# Design review of a minibinder against Tersicoccus 2'-5' RNA ligase

The target is the 2'-5' RNA ligase from Tersicoccus.

Target sequence: MAAPAAGSLGVVITVPGPLAAQLHQWRASFGEPASGLVPPHVTILTHGLAGDDDPAMTAVAAVATRVEPFTVVLRGAGSFLPRSPVVYLRLTAGARECVELHEGILAAGIGSAAVFPYHPHVTLAQGVDQQALDEALIRFAGFAATFPARALGVFRAGETAWEQVGEVPLGG

Starting binder sequence: MSISIEEVPFEEIAEELKRFIIEPPDDSKGYLVEFKGLKIPVVKYDNDYLNVATSELSDEEFNELAKLLIEKLLK

Predicted structure:
């Protein structure tokens, strides 16, 4: 997730700590600035300045109860080029559940539809030159990891970092 | 459908995963997993996630394996 305007709300699947640490170091090695980074994650939805905290959290919680905990598989790398200079890890399992969460939260009136179709992913490299994007894509073509998604993380963008303001369990 | 899982020293499998590991965690554990006639190296990091080293499975087969591994190795 890029550094959006302060006050924005992000609903995500967080990547587990040890995997997040490894991905953070790879992003730095590709040349991405280390400071101010959002932790590795799958974005479900970004909502602009959310003045009303309780309605947004209530809606997210209601949608989350309708989706059971699920398996995430990150396997291989993809690229949003030429439209965006981003290399990402592909979700080969869990993408459908992410779409269901995304659409359910939008239907509850939280956030707004983006210009491009929603495509769940974990960013591996962005804000780096083409040689680094190519290296990331090639190196991670054979990457495979899996973890259980059990909750949605809810973050608010501060001026220098994202701060977690909630965690919402999946399932009912 | 069925798998067998054998814990092995981490160093016996680290070679296949080295290109994805910059600083290995202290508590990583290695496994050799037999699934569909393949011996598949797996590393567990804490109780949080698994790296799996194979290019020979389809996405559907890999997803089947992933569910079994989470059930047996992660709580």
């Amino acid at each position: 997730m890029a550094a959006p305007a302060a006050g924005s709300l992000g609903v995500v699947i967080t990547v587990p700590g040890p995997l997040a640490a490894q991905l953070h170091q790879w992003r730095a090695s590709f040349g991405e600035p280390a400071s101010g980074l959002v932790p590795p994650h799958v974005t479900i939805l970004t909502h602009g300045l959310a003045g009303d905290d309780d309605p947004a959290m209530t809606a997210v919680a209601a949608v989350a109860t309708r989706v059971e905990p699920f398996t995430v598989v990150l396997r291989g790398a993809g690229s949003f080029l030429p439209r965006s200079p981003v290399v990402y890890l592909r979700l080969t399992a869990g993408a459908r559940e992410c779409v269901e969460l995304h659409e359910g939260i939008l239907a509850a009136g939280i956030g707004s539809a983006a210009v491009f179709p929603y495509h769940p992913h974990v960013t591996l490299a962005q804000g780096v030159d083409q040689q680094a994007l190519d290296e990331a894509l090639i190196r991670f073509a054979g990457f495979a990891a899996t973890f259980p998604a059990r909750a949605l993380g809810v973050f608010r963008a501060g001026e220098t970092a994202w701060e977690q303001v909630g965690e919402v369990p999946l399932g009912g | 459908m069925s798998i067998s899982i054998e814990e092995v020293p981490f160093e016996e499998i680290a070679e296949e995963l080295k290109r994805f590991i910059i600083e290995p965690p202290d508590d990583s554990k290695g496994y050799l997993v037999e699934f569909k006639g393949l011996k598949i190296p797996v590393v567990k990091y804490d109780n949080d996630y698994l790296n799996v080293a194979t290019s020979e499975l389809s996405d559907e087969e890999f997803n089947e394996l992933a569910k079994l591994l989470i059930e047996k190795l992660l709580k």

Every structure and outcome described here comes from computation, and none has been measured.

## The binder's strands and second helix

The first variant makes the edit Y49R in the binder's fourth strand, where the tyrosine lies against a nonpolar patch formed by target P16, P18, L19, A145 and F147. It is predicted to bind much worse than the starting design. No reliable placement on the target emerges, so the arginine's contacts cannot be described. A likely reason is that the patch offers little to a charged group in place of an aromatic ring. The starting sequence remains the working design, the one on which edits are made and against which they are judged.

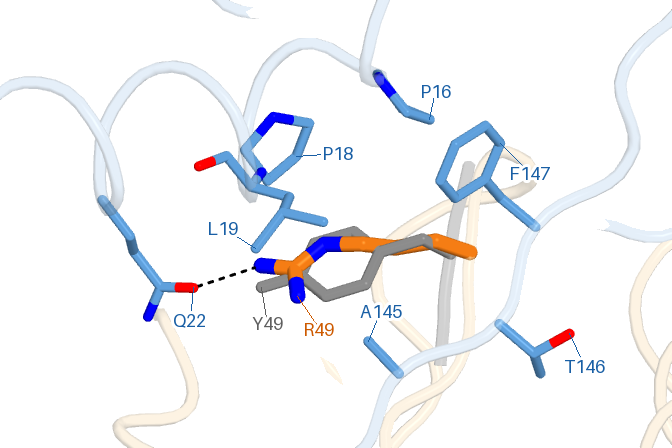
Y49R beside target P16, P18, L19, A145 and F147, with the old side chain in gray, the new one in orange and target residues in blue. Each close-up shows one of several predicted models, with close polar atoms joined by dashes; the discussion ignores those that don't recur across predictions.

F62V shrinks a side chain in the binder's second helix that rests against target V73, R75 and A144. Predicted binding is essentially unchanged, and the edit is not kept. The valine reaches only R75, while binder N63 adds contact with target T92 and binder T54 replaces S58 in a backbone hydrogen bond to R75. These adjustments may offset the loss of the ring.

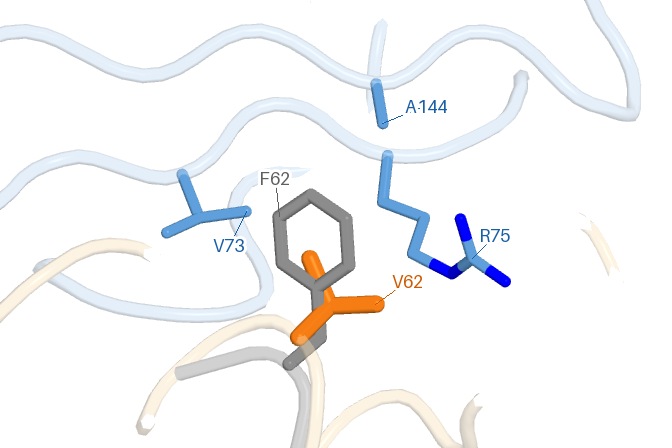
F62V with target V73, R75 and A144.

Further along that helix, I70S replaces an isoleucine in contact with target T71, T146, F147 and P148. This variant is expected to be a weaker binder. The serine only grazes T71 and T146, which suggests that a short polar side chain cannot cover the surface that isoleucine buries.

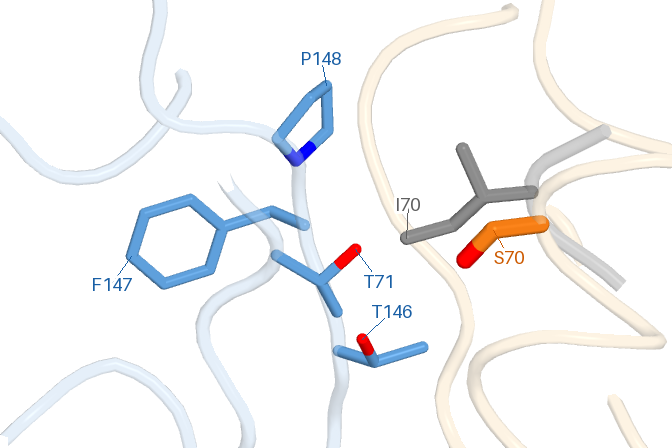
I70S with target T71, T146, F147 and P148.

Y45D changes a tyrosine in the binder's third strand that leans on target P18. The edit is predicted to weaken binding. Aspartate still meets P18, and binder I21 gains contact with target R139, so the contacts alone do not explain the decline. One possibility is that a carboxylate is a poorer partner for the proline ring than an aromatic face.

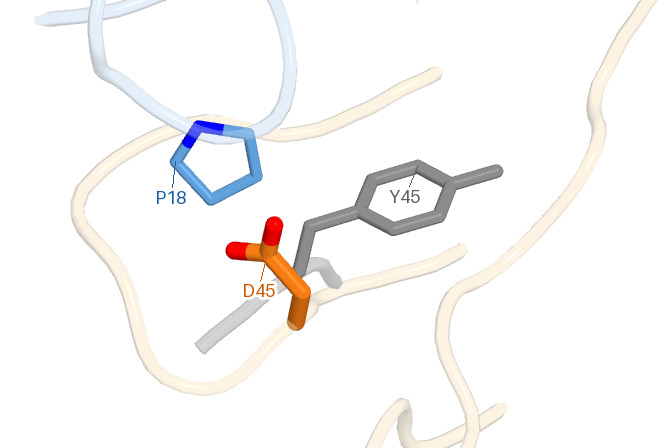
Y45D next to target P18.

## The binder's loops and tail

E23D shortens an acidic residue in the loop after the binder's first helix, where it makes a backbone hydrogen bond to target Q22. The variant is predicted to bind about as well as the working design and is set aside. The aspartate loses that bond and only brushes target Q25, so the bond probably contributes little.

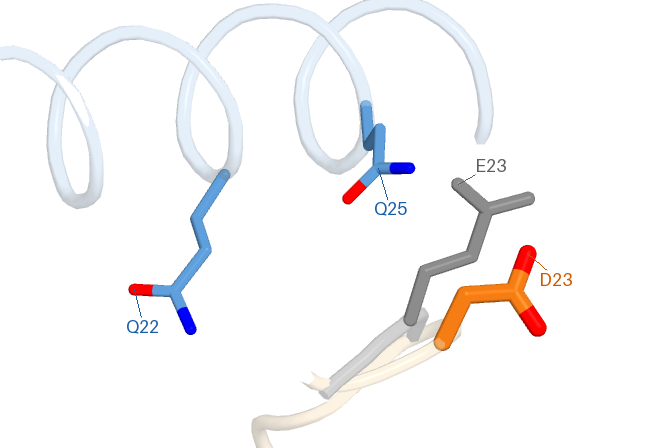
E23D with target Q22 and Q25.

Next door, I22W puts a bulky aromatic group where isoleucine touches target Q25 and W26. No real change in binding is predicted, and the isoleucine stays. The tryptophan lies against target Q22 instead, while binder I21 takes up contact with W26. The loop appears to trade one set of contacts for another of similar worth.

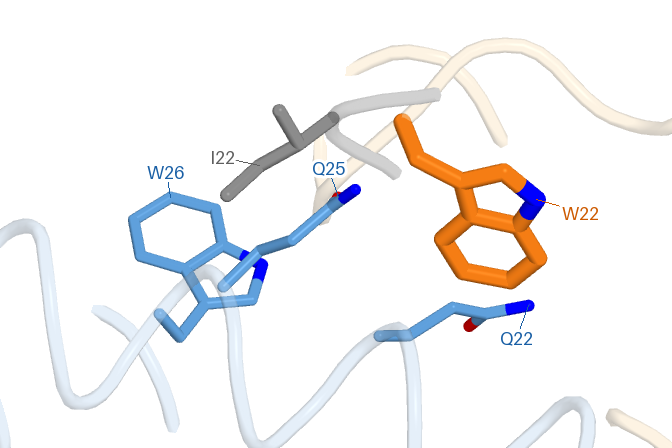
I22W with target Q22, Q25 and W26.

L57R falls in the loop before the binder's second helix, where leucine makes a backbone hydrogen bond to target R75. The variant is expected to be neither a stronger nor a weaker binder and is not adopted. Arginine keeps the bond, and binder S55 gains a backbone hydrogen bond to the same target residue. A main-chain contact plausibly depends little on the side chain attached.

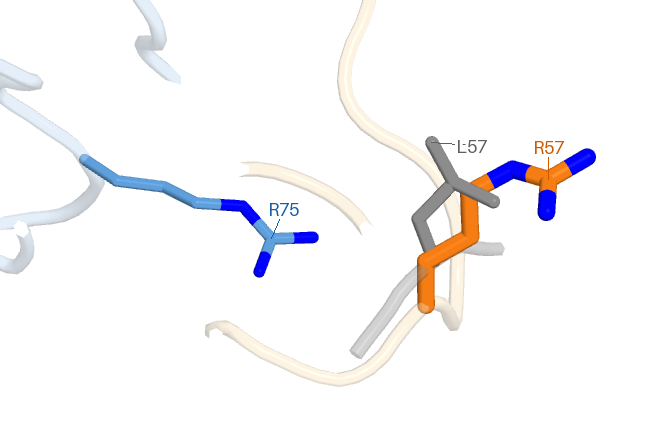
L57R beside target R75.

Near the binder's C terminus, L74E replaces a leucine that only skims target P148. This edit is predicted to weaken binding greatly. The glutamate finds no lasting partner, and nonpolar contacts disappear elsewhere: binder I70 with target T146, binder D48 with target P18, and binder N63 with target A93. New polar contacts, including a salt bridge from binder D48 to target R150, apparently do not compensate. The leucine may help seat the end of the helix, though its own slight contact does not explain so large an effect.

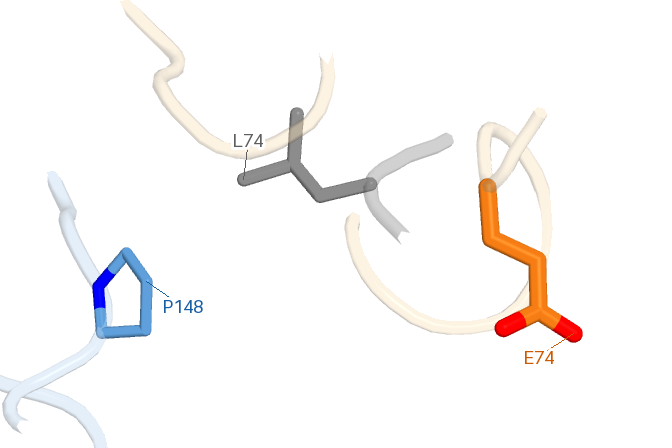
L74E near target P148.

## Aromatic side chains on the fourth strand and second helix

Y49K, still made on the starting sequence, removes the tyrosine that spans target P16, P18, L19, A145 and F147. The result is expected to be a much weaker binder. Lysine keeps contact with P16, P18 and L19 but gives up A145 and F147, and binder D48 parts from P18. As with arginine, the likely cost is a flexible, charged side chain on a nonpolar surface.

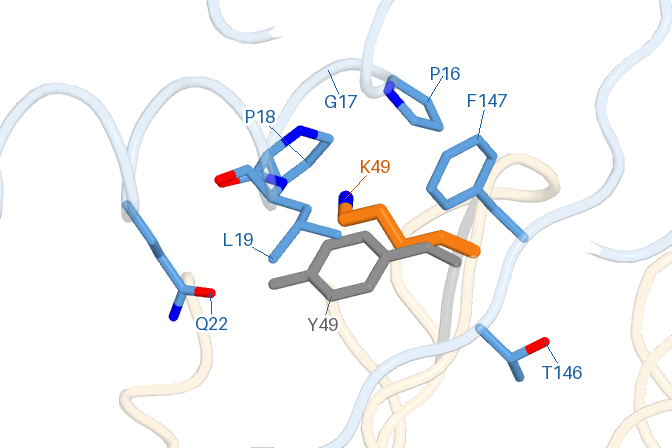
Y49K with target P16, P18, L19 and F147.

F62W enlarges the binder ring that sits against target V73, R75 and A144. The variant is predicted to bind far worse. Tryptophan retains R75 and A144 but loses V73, and along the helix binder N63 and I70 lose contact with target A93 and P148, respectively. Since valine also loses V73 with no predicted penalty, the more likely cause is that excess bulk disturbs how the helix lies on the target.

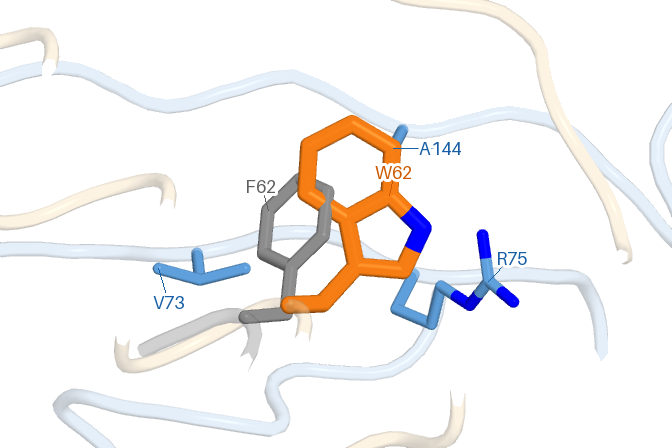
F62W with target V73, R75 and A144.

## The target surface around W26, F140 and P18

I21V trims a binder loop residue that makes only glancing contact with target Q22. The edit is predicted to strengthen binding, and this variant becomes the working design. The valine nestles against target W26, R139 and F140. Its smaller branched side chain may let the loop settle against the two aromatic rings and the nonpolar stem of the arginine.

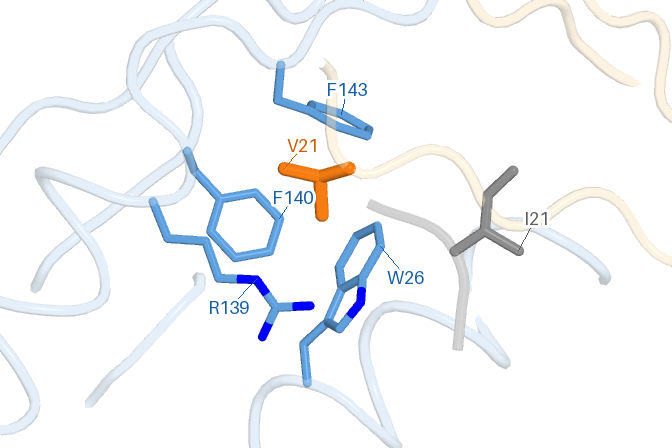
I21V with target W26, R139, F140 and F143, with the old binder laid onto the new pose.

On this new background, Y49V replaces the tyrosine covering target P16, P18, L19, A145 and F147. The variant is predicted to bind worse, so tyrosine stays. Valine holds on to P16, L19 and F147 but misses P18 and A145. The penalty is milder than those seen earlier for lysine and arginine, consistent with a patch that prefers an uncharged side chain and is better covered by a large one.

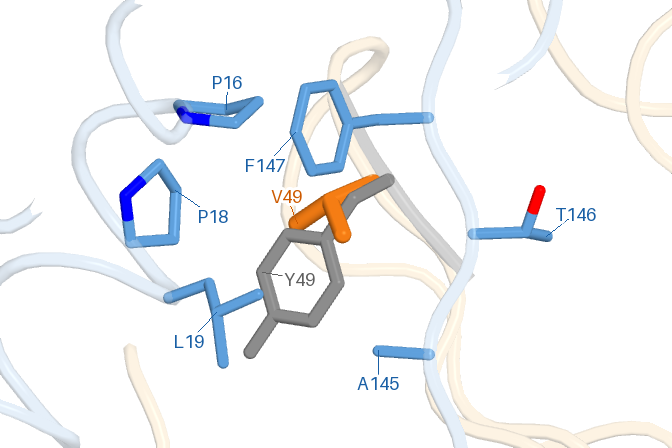
Y49V with target P16, P18, L19, A145 and F147.

Y49R is now tried in the presence of I21V, with the tyrosine again starting against target P16, P18, L19, A145 and F147. A much weaker binder is expected. As before, the complex has no dependable arrangement, which suggests that the improved loop cannot make up for a charge at this position.

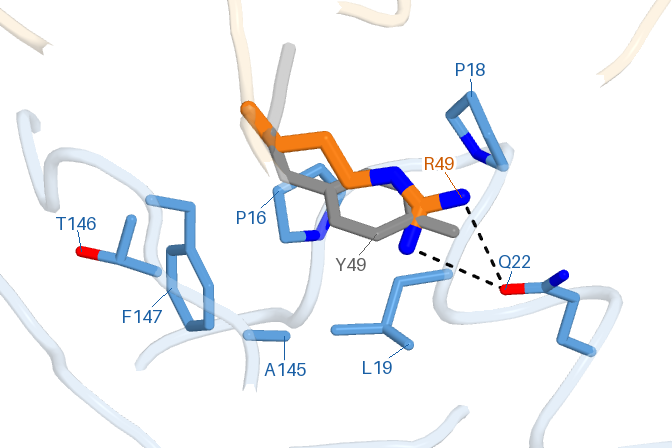
Y49R with target P16, P18, L19, A145 and F147.

F20H alters the end of the binder's first helix. In the starting design the phenylalanine lies against target F140, G142 and F143, but in the working design it only lightly meets G142 and F143. The variant is predicted to bind better, making F20H+I21V the working design. Histidine rests on G142, binder P25 and L74 gain contact with target P18 and P148, respectively, and binder N63 adds a hydrogen bond to target T92. Some contacts lapse, including binder Y49 with target A145 and binder I70 with target P148. A smaller, more polar ring may suit a position that is little buried, although such scattered changes leave the cause uncertain.

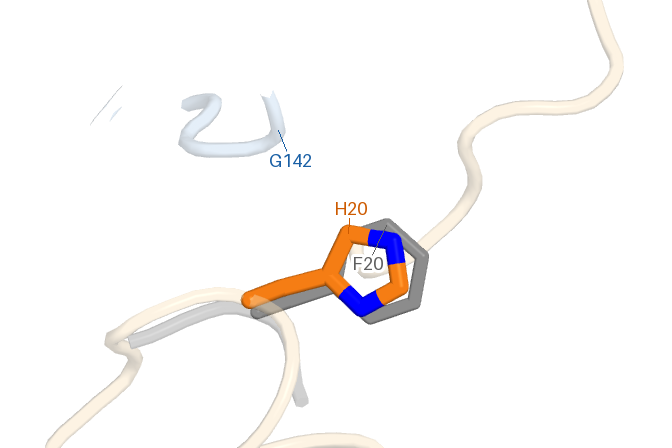
F20H beside target G142.

D46P lies in the turn between the binder's third and fourth strands. The aspartate touches target P18 in the starting design but has no consistent partner in the working design. This edit is predicted to weaken binding sharply and is dropped. Proline does meet P18, yet binder V21 loses target W26 and R139, and binder H20 leaves target G142 for hydrogen bonds with W26 and R139. Proline's restricted backbone may reshape the turn and shift the binder enough to undo the fit of V21.

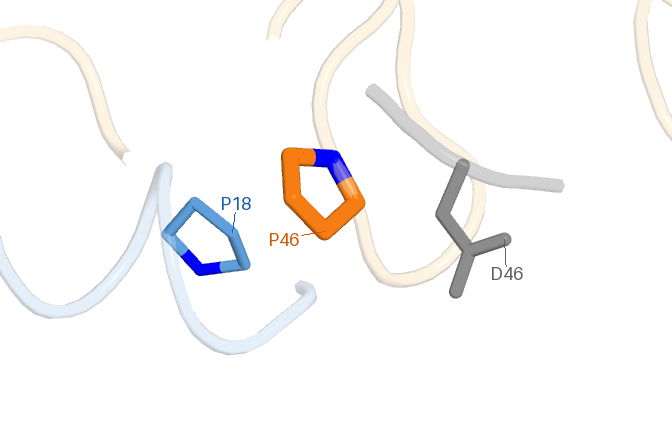
D46P next to target P18.

E23T replaces the binder glutamate that makes a backbone hydrogen bond to target Q22. Predicted binding stays level, so the working design is unchanged. Threonine preserves the bond, and together with E23D this suggests that neither the length nor the charge of this side chain matters much.

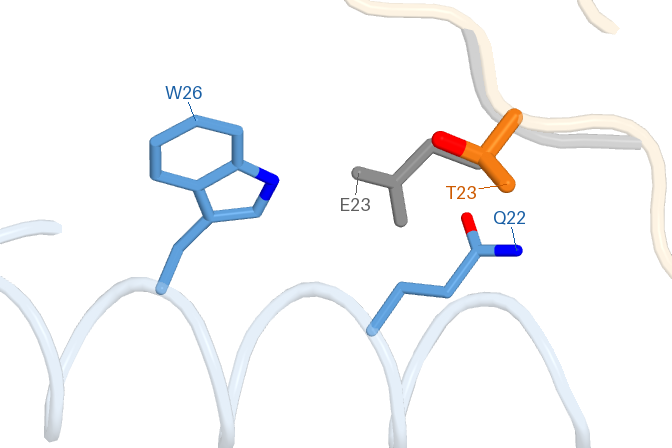
E23T with target Q22 and W26.

## The interface as a whole

The best design overall is F20H+I21V. It is predicted to bind much better than the starting design, and its interface is modelled with confidence.

Final binder sequence: MSISIEEVPFEEIAEELKRHVIEPPDDSKGYLVEFKGLKIPVVKYDNDYLNVATSELSDEEFNELAKLLIEKLLK

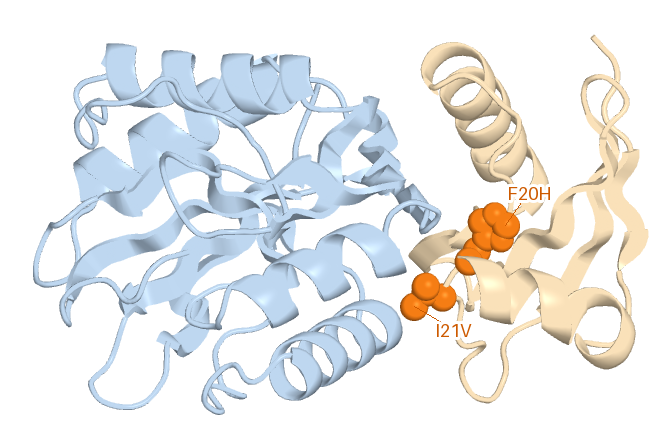
The whole final complex, with the target in pale blue, the binder in pale orange and the side chains changed by F20H+I21V as orange spheres.

The predictions favor a binder that covers the target's nonpolar patches with side chains of fitting size. Binder Y49 and Y45 supply aromatic rings around target P16, P18 and L19. Binder I70 supplies nonpolar bulk against target T71, T146 and F147, with binder L74 beside target P148. Valine is favored over isoleucine at binder position 21, facing target W26, R139 and F140, and with it in place histidine is favored at position 20. Binder position 62 accepts phenylalanine or valine.

Polar contacts frame these patches. Binder L50 and V52 pair backbone to backbone with target T146 and A144, and binder D59 forms salt bridges with target R75 and R90, although no variant tests those binder positions. Binder positions 22, 23 and 57 tolerate the edits tried, without predicted gain.

The predictions argue against positive charge or a small side chain at binder position 49, acidic residues at 45 or 74, serine at 70, tryptophan at 62 and proline at 46.